Engineer: The target is a plasmid stabilization system protein from Planctomycetaceae, possibly one domain of it: MARIILTAAAKNDLATIWSYIANDNPTAADKLLAQIDATFDLIRKSSDIGFSVENISPGLRCKPVKRNYLIFYKVSDSDIYIVHVLHAARDYERLFPS

The starting binder is an antibody Fv: VH: QVQLVQSGAEVKKPGSSVKVSCKASGGSSKIRPVSWVRQAPGQGLEWMGWIDTIANATNYAQKFQGRVIITADESSNTAYMELNSLKSEDTAVYYCAKLDESLIEDSDYYYDTILSIWGQGTMVTVSS VL: DIVLTQTPLSLPVSLGDQASISCRSSQSLKDFLGYNDLHWYLQKPGQSPKLLIYKASNRFSGVPDRFSGSGSGTDFTLKISRVEAEDLGVYFCSQDGLHSPITFGAGTKLELK

Modelled complex:
């Protein structure tokens, strides 16, 4: 069964998201992280459910989550690397190597 | 089996800079992400920062913000840590460390900040 | 930052003794995935640290079964059922949880009486 490897950068993204929302509403922050976790599980069960974004970075895939968040991930040797978790409104393309 | 091989010991004067290299070799693992951890003589371990070249991101411990620069060269599979404005308190062994995912078997989820492989350490001595 | 407090700081033993080392965290280390983000390392004299236990209770590859980790939330324990000479050194707990940069405990020196 595939494993989820949460990268240091994606871990930092999740901390930022939680802190931003939890300042006003800790329950909503926890709920969003639970939705992200559920989406990680979906990706683990079928890694091709996200759409390919090769134009951003080789091998990169993207799976949207509620509240306009995007999970960016790569698949390597049956493992799934969560590379970033970002809000859709961000200029996220500049975060990836060209 | 992946190994992390670091550059040799350095003796530096206060106010100068040091740049330590860390090359991943053997096995299929890449130099990403990598953390840097230091240990002053007779002291505990202190995390300095990490670089993740897949995510194009760095993160530095607040204590070192503005003095440390961590970089990587994927083509040579080598990470670098540069520490500027050296003080005598910066005398320490500097380690690079990372996760080798092939050696972790029992869970569906991991942070890649688990430090399962460590370099041999680089002694940096700062003295006048 | 999350502070990890190890007790004892020095643990004199005889070979064959059981040893127990405690690590207490200033905040819960249980992450949103339900795992405890606490790890144990051994540093033998003149060597780099080596991972022993990850995620509180999982032995790393090649670690003898006389080592076991337990605990949840804020309280964690490393146990050695029968101390051998190669187990002597300094033991560190470490956390890589979501809400803090990586931090280490001060260390516990396991040494002969």
């Amino acid at each position: 069964m595939a494993r989820i490897i949460l990268t240091a950068a994606a871990k930092n993204d999740l901390a930022t998201i939680w802190s931003y929302i939890a300042n006003d509403n800790p329950t909503a922050a926890d709920k969003l992280l639970a939705q992200i976790d559920a989406t990680f599980d979906l990706i683990r069960k079928s890694s091709d459910i996200g759409f390919s974004v090769e134009n951003i970075s080789p091998g990169l895939r993207c799976k949207p989550v509620k509240r306009n968040y995007l999970i960016f991930y790569k698949v390597s040797d049956s493992d799934i690397y969560i590379v970033h978790v970002l809000h859709a409104a961000r200029d996220y393309e500049r975060l990836f190597p060209s | 089996q992946v190994q992390l091989v670091q550059s040799g010991a350095e003796v530096k004067k206060p106010g100068s800079s040091v740049k330590v290299s860390c090359k991943a070799s053997g096995g299929s693992s890449k130099i990403r992400p990598v953390s840097w951890v230091r240990q002053a003589p007779g002291q505990g371990l202190e995390w300095m920062g990490w670089i993740d070249t897949i995510a194009n991101a760095t993160n530095y411990a607040q204590k070192f913000q503005g003095r440390v620069i961590i970089t990587a060269d994927e083509s040579s599979n080598t990470a670098y840590m540069e520490l500027n404005s050296l003080k005598s308190e910066d005398t320490a062994v500097y380690y690079c460390a990372k996760l080798d995912e092939s050696l972790i078997e029992d869970s569906d989820y991991y942070y890649d900040t688990i430090l399962s492989i460590w370099g041999q350490g680089t002694m940096v001595t700062v003295s006048s | 930052d999350i502070v990890l407090t190890q007790t004892p700081l020095s643990l004199p033993v005889s070979l064959g003794d059981q040893a127990s080392i405690s690590c207490r965290s200033s905040q819960s280390l249980k992450d949103f995935l339900g795992y405890n983000d606490l790890h144990w390392y051994l540093q033998k004299p003149g060597q780099s640290p080596k991972l022993l236990i990850y995620k509180a209770s999982n032995r790393f590859s090649g670690v003898p079964d006389r080592f076991s980790g337990s605990g949840s939330g804020t309280d964690f324990t490393l146990k050695i059922s029968r101390v051998e000479a190669e187990d002597l050194g300094v033991y560190f707990c470490s956390q890589d949880g979501l809400h803090s940069p990586i931090t280490f405990g001060a260390g516990t020196k396991l040494e002969l009486k």

Where does it sit?

Analyst: Its CDR-H3 loop pairs with the target strand from Arg3 to Leu6, while other loops reach the neighbouring helices and the strand bearing Val83 and His84. All structures and binding effects here are computed predictions, not measurements. Numbering is sequential along each chain; H: and L: mark the heavy and light chains, and target residues have no prefix.

Engineer: Does the first step, H:D112W, push affinity up or down?

Analyst: Down, in the prediction. H:Asp112 in CDR-H3 pairs its backbone with Leu6 and hydrogen-bonds to the Ala8 backbone. Tryptophan lies against Ile5, Thr7 and Tyr81 but makes neither bond, so its rigid bulk probably disturbs the strand pairing.

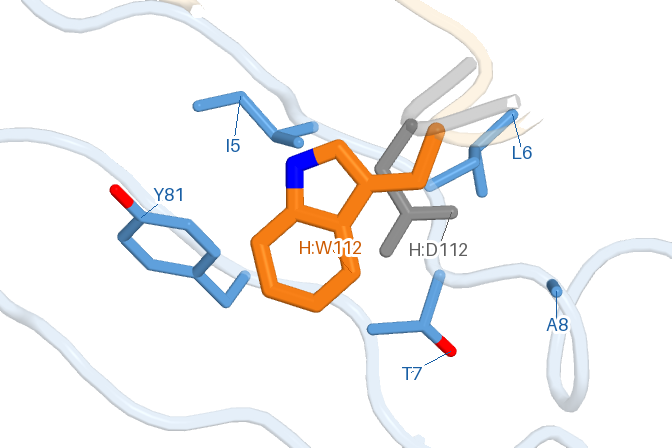
H:D112W, with the old side chain gray, the new one orange, and target residues Ile5, Leu6, Thr7, Ala8 and Tyr81 blue. Only one of the repeated predictions is pictured each time, with dashes for its possible hydrogen bonds; the text goes by what most predictions agree on, which may be fewer bonds.

Engineer: Up, down, or flat: binding after H:Y111T?

Analyst: Down, as modelled. H:Tyr111 rests against Leu6 and Lys11, whereas threonine reaches only Leu6. The broad ring seems to fit better between strand and helix.

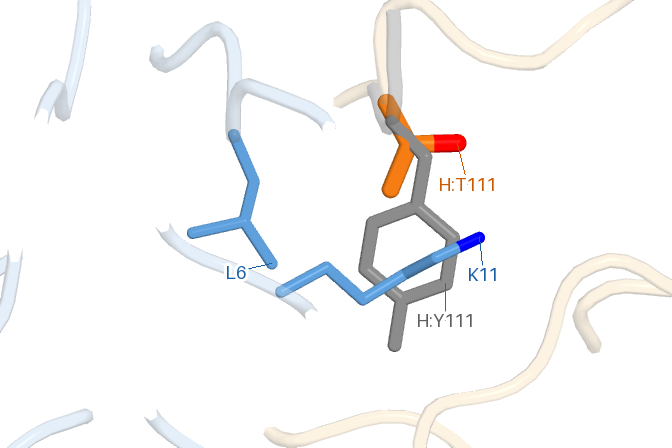
H:Y111T beside Leu6 and Lys11.

Engineer: Is the binder improved by L:G97Y?

Analyst: It appears not; predicted binding worsens. This CDR-L3 glycine grazes Lys11, and tyrosine finds no lasting contact. Several CDR-H2 contacts also disappear, suggesting that the added bulk shifts the antibody.

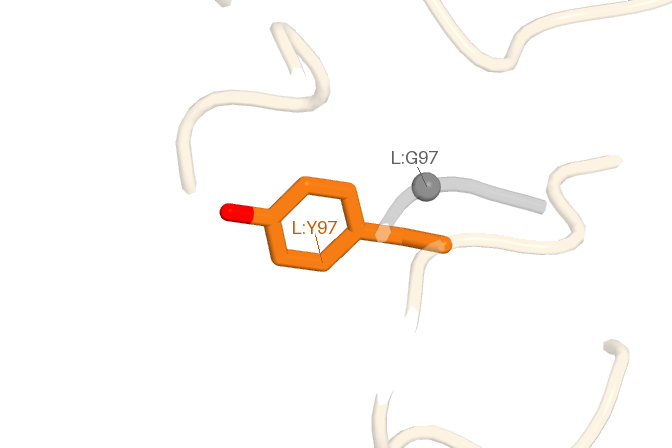
L:G97Y, with no target residue near enough to show.

Engineer: Does H:D112M undermine what the starting design does well?

Analyst: No, it is predicted to build on it, and becomes the current lead. Methionine gives up aspartate's bond to Ala8 but keeps the Leu6 pairing and adds packing against Ile5 and Tyr81. H:Asp52 now bonds to the Ala8 and Ala9 backbone. Unlike tryptophan, a flexible hydrophobic chain can apparently cover this patch while leaving the strands paired.

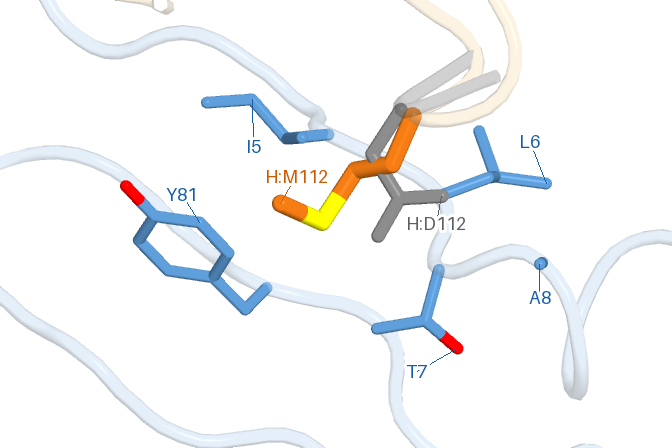
H:D112M among Ile5, Leu6, Thr7, Ala8 and Tyr81.

Engineer: Does H:D52Y sacrifice binding strength?

Analyst: Yes, predicted strength falls sharply. H:Asp52 in CDR-H2 bonds to Thr7 and the backbone of Ala8 and Ala9, where a helix begins. Small carboxylates suit the exposed amides at such sites, and tyrosine probably cannot fill that role. The variant has no reliable placement, so its contacts are unknown.

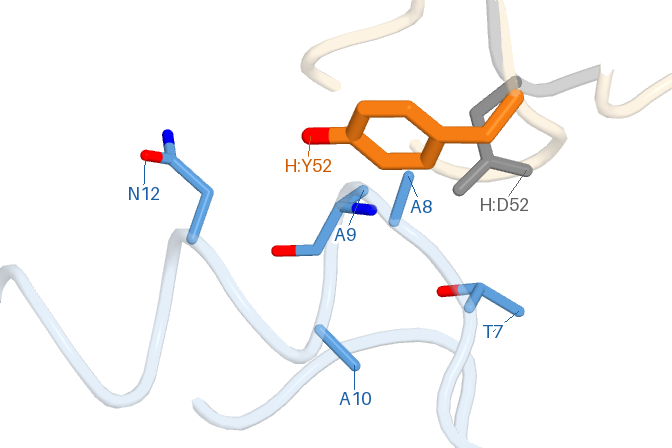
H:D52Y laid onto the earlier design's pose, near Thr7, Ala8 and Ala9.

Engineer: Is H:Y109N neutral as far as binding goes?

Analyst: Yes, about neutral in the prediction, so the current lead keeps tyrosine. Asparagine retains the Ile4 contact but loses Phe40, and H:Asp108 loses its backbone bond to Ile4. The ring seems dispensable here.

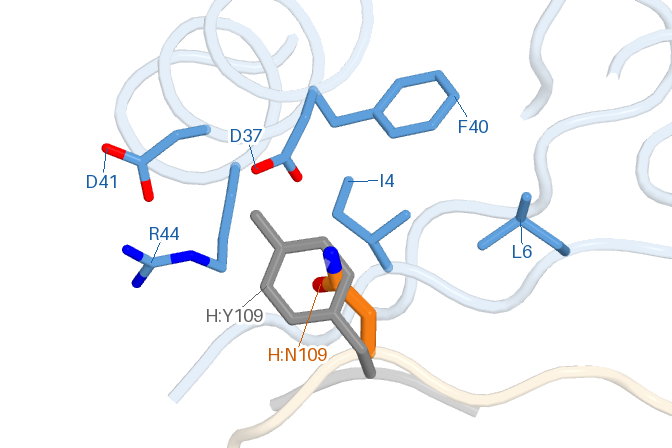
H:Y109N with Ile4, Leu6 and Phe40.

Engineer: I'd welcome your opinion on whether H:P33W moves affinity up or down.

Analyst: Down, as computed. H:Pro33 in CDR-H1 sits against Ala8. Tryptophan holds no stable contact, and H:Asp52 loses its bonds to Thr7 and Ala9. H:Arg32 gains contacts, including a salt bridge to Asp77, but these apparently cannot offset the disruption at the helix start.

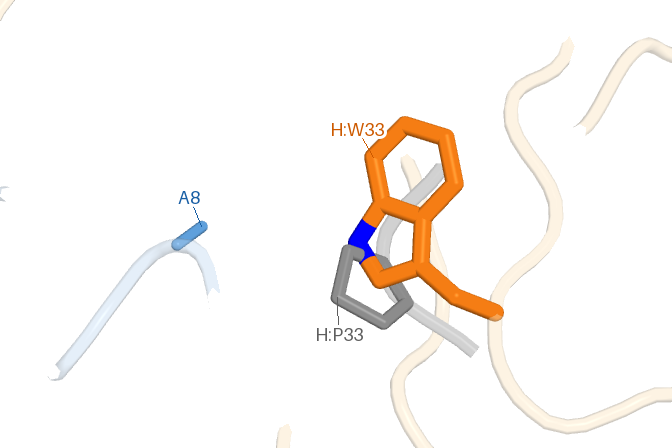
H:P33W beside Ala8.

Engineer: Is binding up, down, or flat after L:L33R?

Analyst: Up, by prediction, and the substitution joins the current lead. Leucine in CDR-L1 merely touches Asp37, while arginine forms salt bridges with both Asp37 and Asp41. Matching this acidic helix face seems to outweigh repulsion from nearby Arg44.

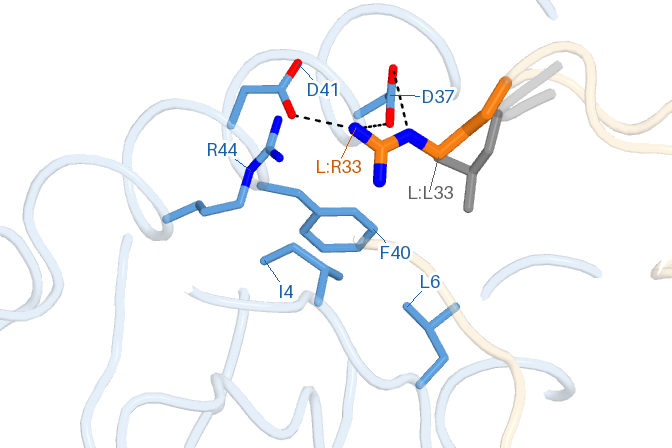
L:L33R with Asp37, Asp41 and Arg44.

Engineer: Does H:I54L improve the binder?

Analyst: It appears not; predicted binding hardly changes, and isoleucine stays. It touches Thr7 and Val83, whereas leucine touches only Thr7. H:Pro33 gains a Thr7 contact, which may compensate.

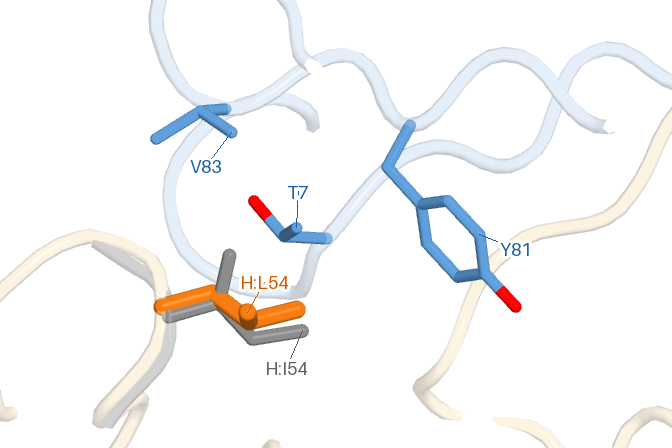
H:I54L near Thr7, Tyr81 and Val83.

Engineer: Does H:P33L undermine the current lead?

Analyst: Yes, modelled binding weakens. Leucine still meets Ala8, but H:Trp50 loses Asn12 and H:Asp52 loses its Thr7 bond. Compact, rigid proline may keep these neighbours in position.

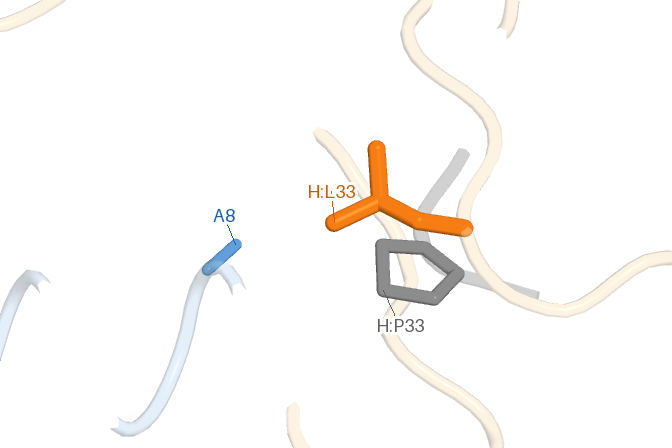
H:P33L next to Ala8.

Engineer: Does H:Y111G cost binding strength?

Analyst: Yes, predicted strength drops. Glycine gives up tyrosine's contacts with Leu6 and Lys11 and may loosen the loop. New bonds from H:Tyr109 to Leu6 and Asp37 do not appear to repay that loss.

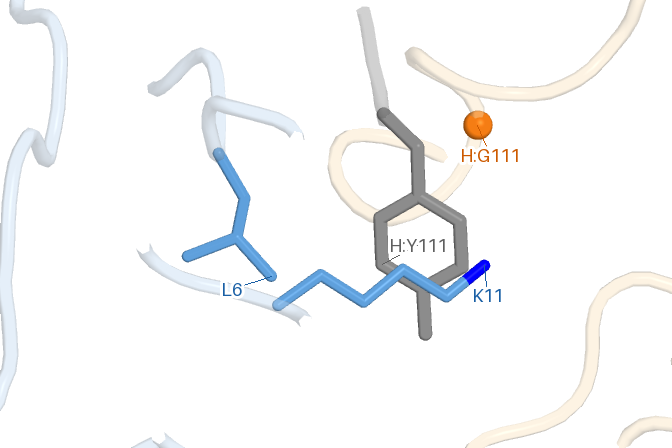
H:Y111G near Leu6 and Lys11.

Engineer: Is H:P33K a neutral change?

Analyst: No, it is predicted to be strongly detrimental. Lysine only brushes Ala8, where proline sits snugly, and H:Trp50, H:Asp52 and H:Ala55 each lose a contact. A long, charged chain seems especially ill-suited to this small nonpolar spot.

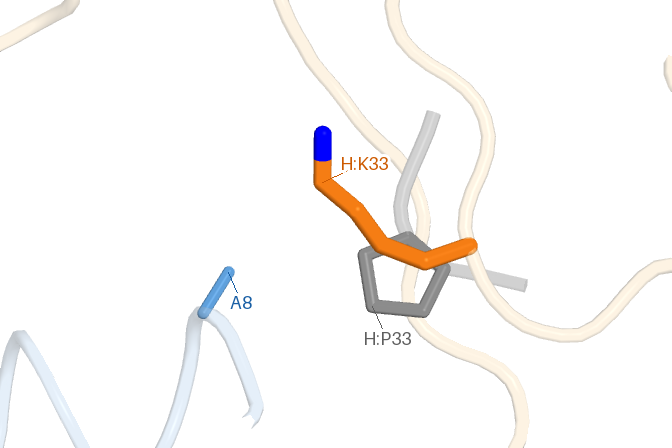
H:P33K with Ala8.

Engineer: Which way does H:D52E push affinity?

Analyst: Down, in the model. Glutamate keeps the charge but only skims Thr7 and Ala9, without aspartate's hydrogen bonds. One extra methylene probably puts the carboxylate out of register with the helix start.

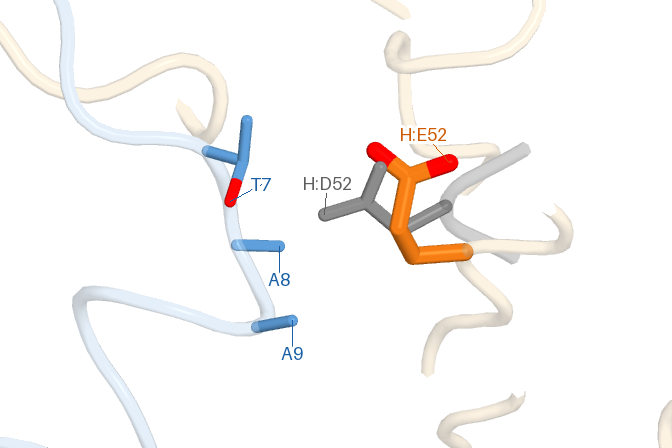
H:D52E beside Thr7, Ala8 and Ala9.

Engineer: Up, down, or flat after H:Y110F?

Analyst: Predicted binding goes up, and this becomes the current lead. Phenylalanine keeps the Arg3 contact and the backbone bonds to Ile4 and Leu6, and adds packing against Ile5. Without the hydroxyl, the ring may settle more closely onto this hydrophobic side chain.

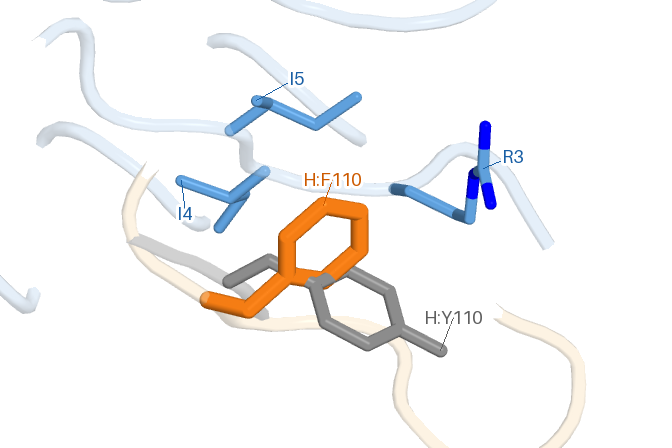
H:Y110F with Arg3, Ile4 and Ile5.

Engineer: Is the binder improved by H:A55Y?

Analyst: It appears not; predicted binding worsens greatly. Alanine nestles against Val83 and His84, its backbone bonding to His84. Tyrosine instead meets Phe96 and Pro97, and H:Asp52 loses its Thr7 bond. The ring probably lacks room and displaces CDR-H2.

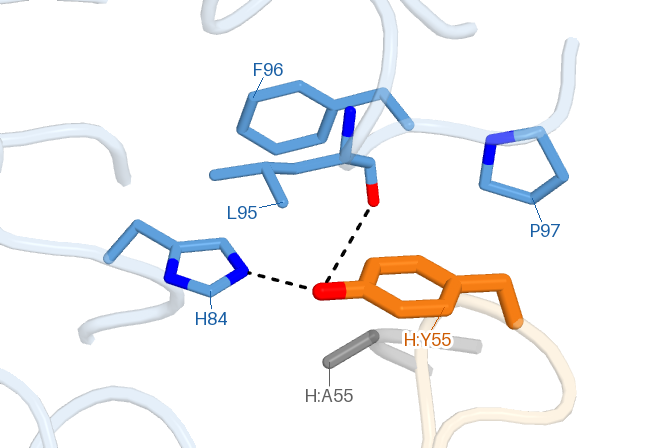
H:A55Y with the old binder laid onto the new pose, near His84, Leu95, Phe96 and Pro97.

Engineer: Does H:Y111L undermine what the current lead does well?

Analyst: Yes, according to the prediction. Leucine touches Leu6 and Lys11 just as tyrosine does, so its own contacts do not explain the decline. H:Thr113 loses its Lys11 bond, however, and the ring may help position that lysine.

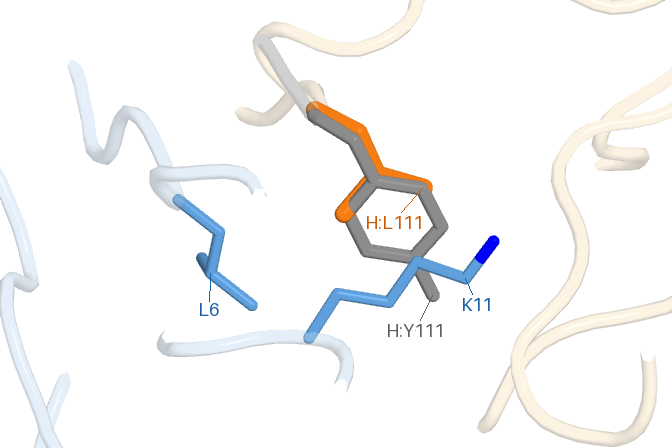
H:Y111L with Leu6 and Lys11.

Engineer: Does H:F110H sacrifice strength?

Analyst: Yes, a large loss is predicted. Histidine preserves the backbone bonds to Ile4 and Leu6 but loses the packing against Arg3 and Ile5. Strand pairing alone seems insufficient with a smaller, more polar ring.

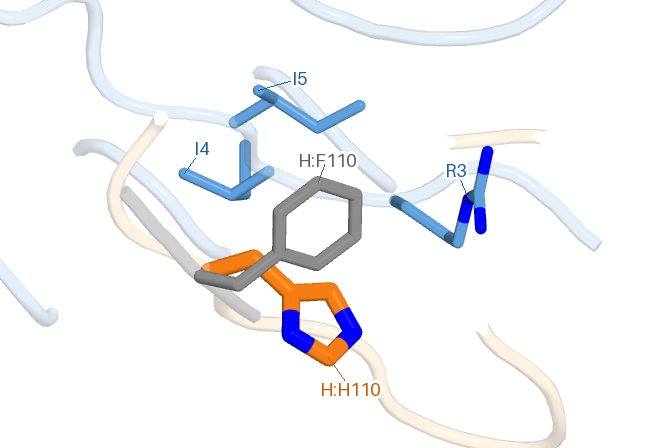
H:F110H beside Arg3, Ile4 and Ile5.

Engineer: Is H:T113W neutral for binding?

Analyst: No, it is highly detrimental as modelled. Threonine touches Ala8 and hydrogen-bonds to Lys11. Tryptophan touches both but loses the bond, while H:Pro33, H:Trp50 and H:Asp52 shed contacts with the same helix, which suggests crowding.

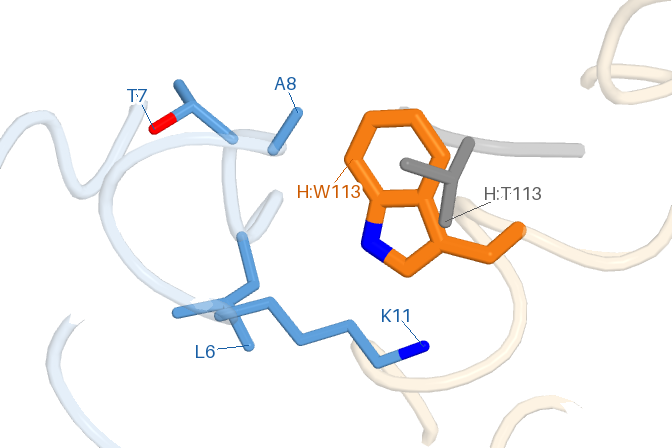
H:T113W near Leu6, Thr7, Ala8 and Lys11.

Engineer: Which design comes out best overall?

Analyst: The one carrying H:D112M + L:L33R + H:Y110F, which is predicted to bind far better than the start, with a confidently modelled interface: VH: QVQLVQSGAEVKKPGSSVKVSCKASGGSSKIRPVSWVRQAPGQGLEWMGWIDTIANATNYAQKFQGRVIITADESSNTAYMELNSLKSEDTAVYYCAKLDESLIEDSDYFYMTILSIWGQGTMVTVSS VL: DIVLTQTPLSLPVSLGDQASISCRSSQSLKDFRGYNDLHWYLQKPGQSPKLLIYKASNRFSGVPDRFSGSGSGTDFTLKISRVEAEDLGVYFCSQDGLHSPITFGAGTKLELK

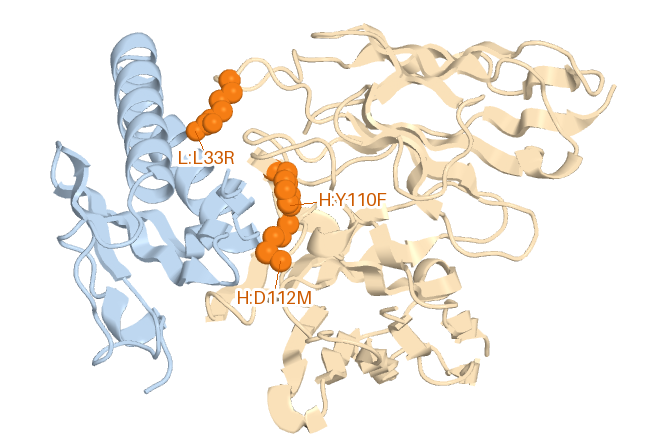
The whole final complex, with the target pale blue, the binder pale orange, and side chains that differ from the start as orange spheres.

Engineer: What does this target want from a binder?

Analyst: The predictions favor a CDR-H3 backbone paired with Ile4 and Leu6, with hydrophobic side chains covering that strand: H:Phe110 over Arg3 and Ile5, H:Tyr111 between Leu6 and Lys11, and flexible H:Met112 against Ile5 and Tyr81. They also favor a positive charge, L:Arg33, opposite Asp37 and Asp41.

Around the helix beginning at Ala8, they favor compact residues: H:Pro33 for packing, and H:Asp52 and H:Thr113 for hydrogen bonds. Small H:Ala55 likewise suits Val83 and His84. There is some latitude at H:109, which accepts asparagine, and H:54, which accepts leucine.

They argue against enlarging the compact residues or L:Gly97, putting tryptophan at H:112, removing the ring at H:111, or making the ring at H:110 more polar.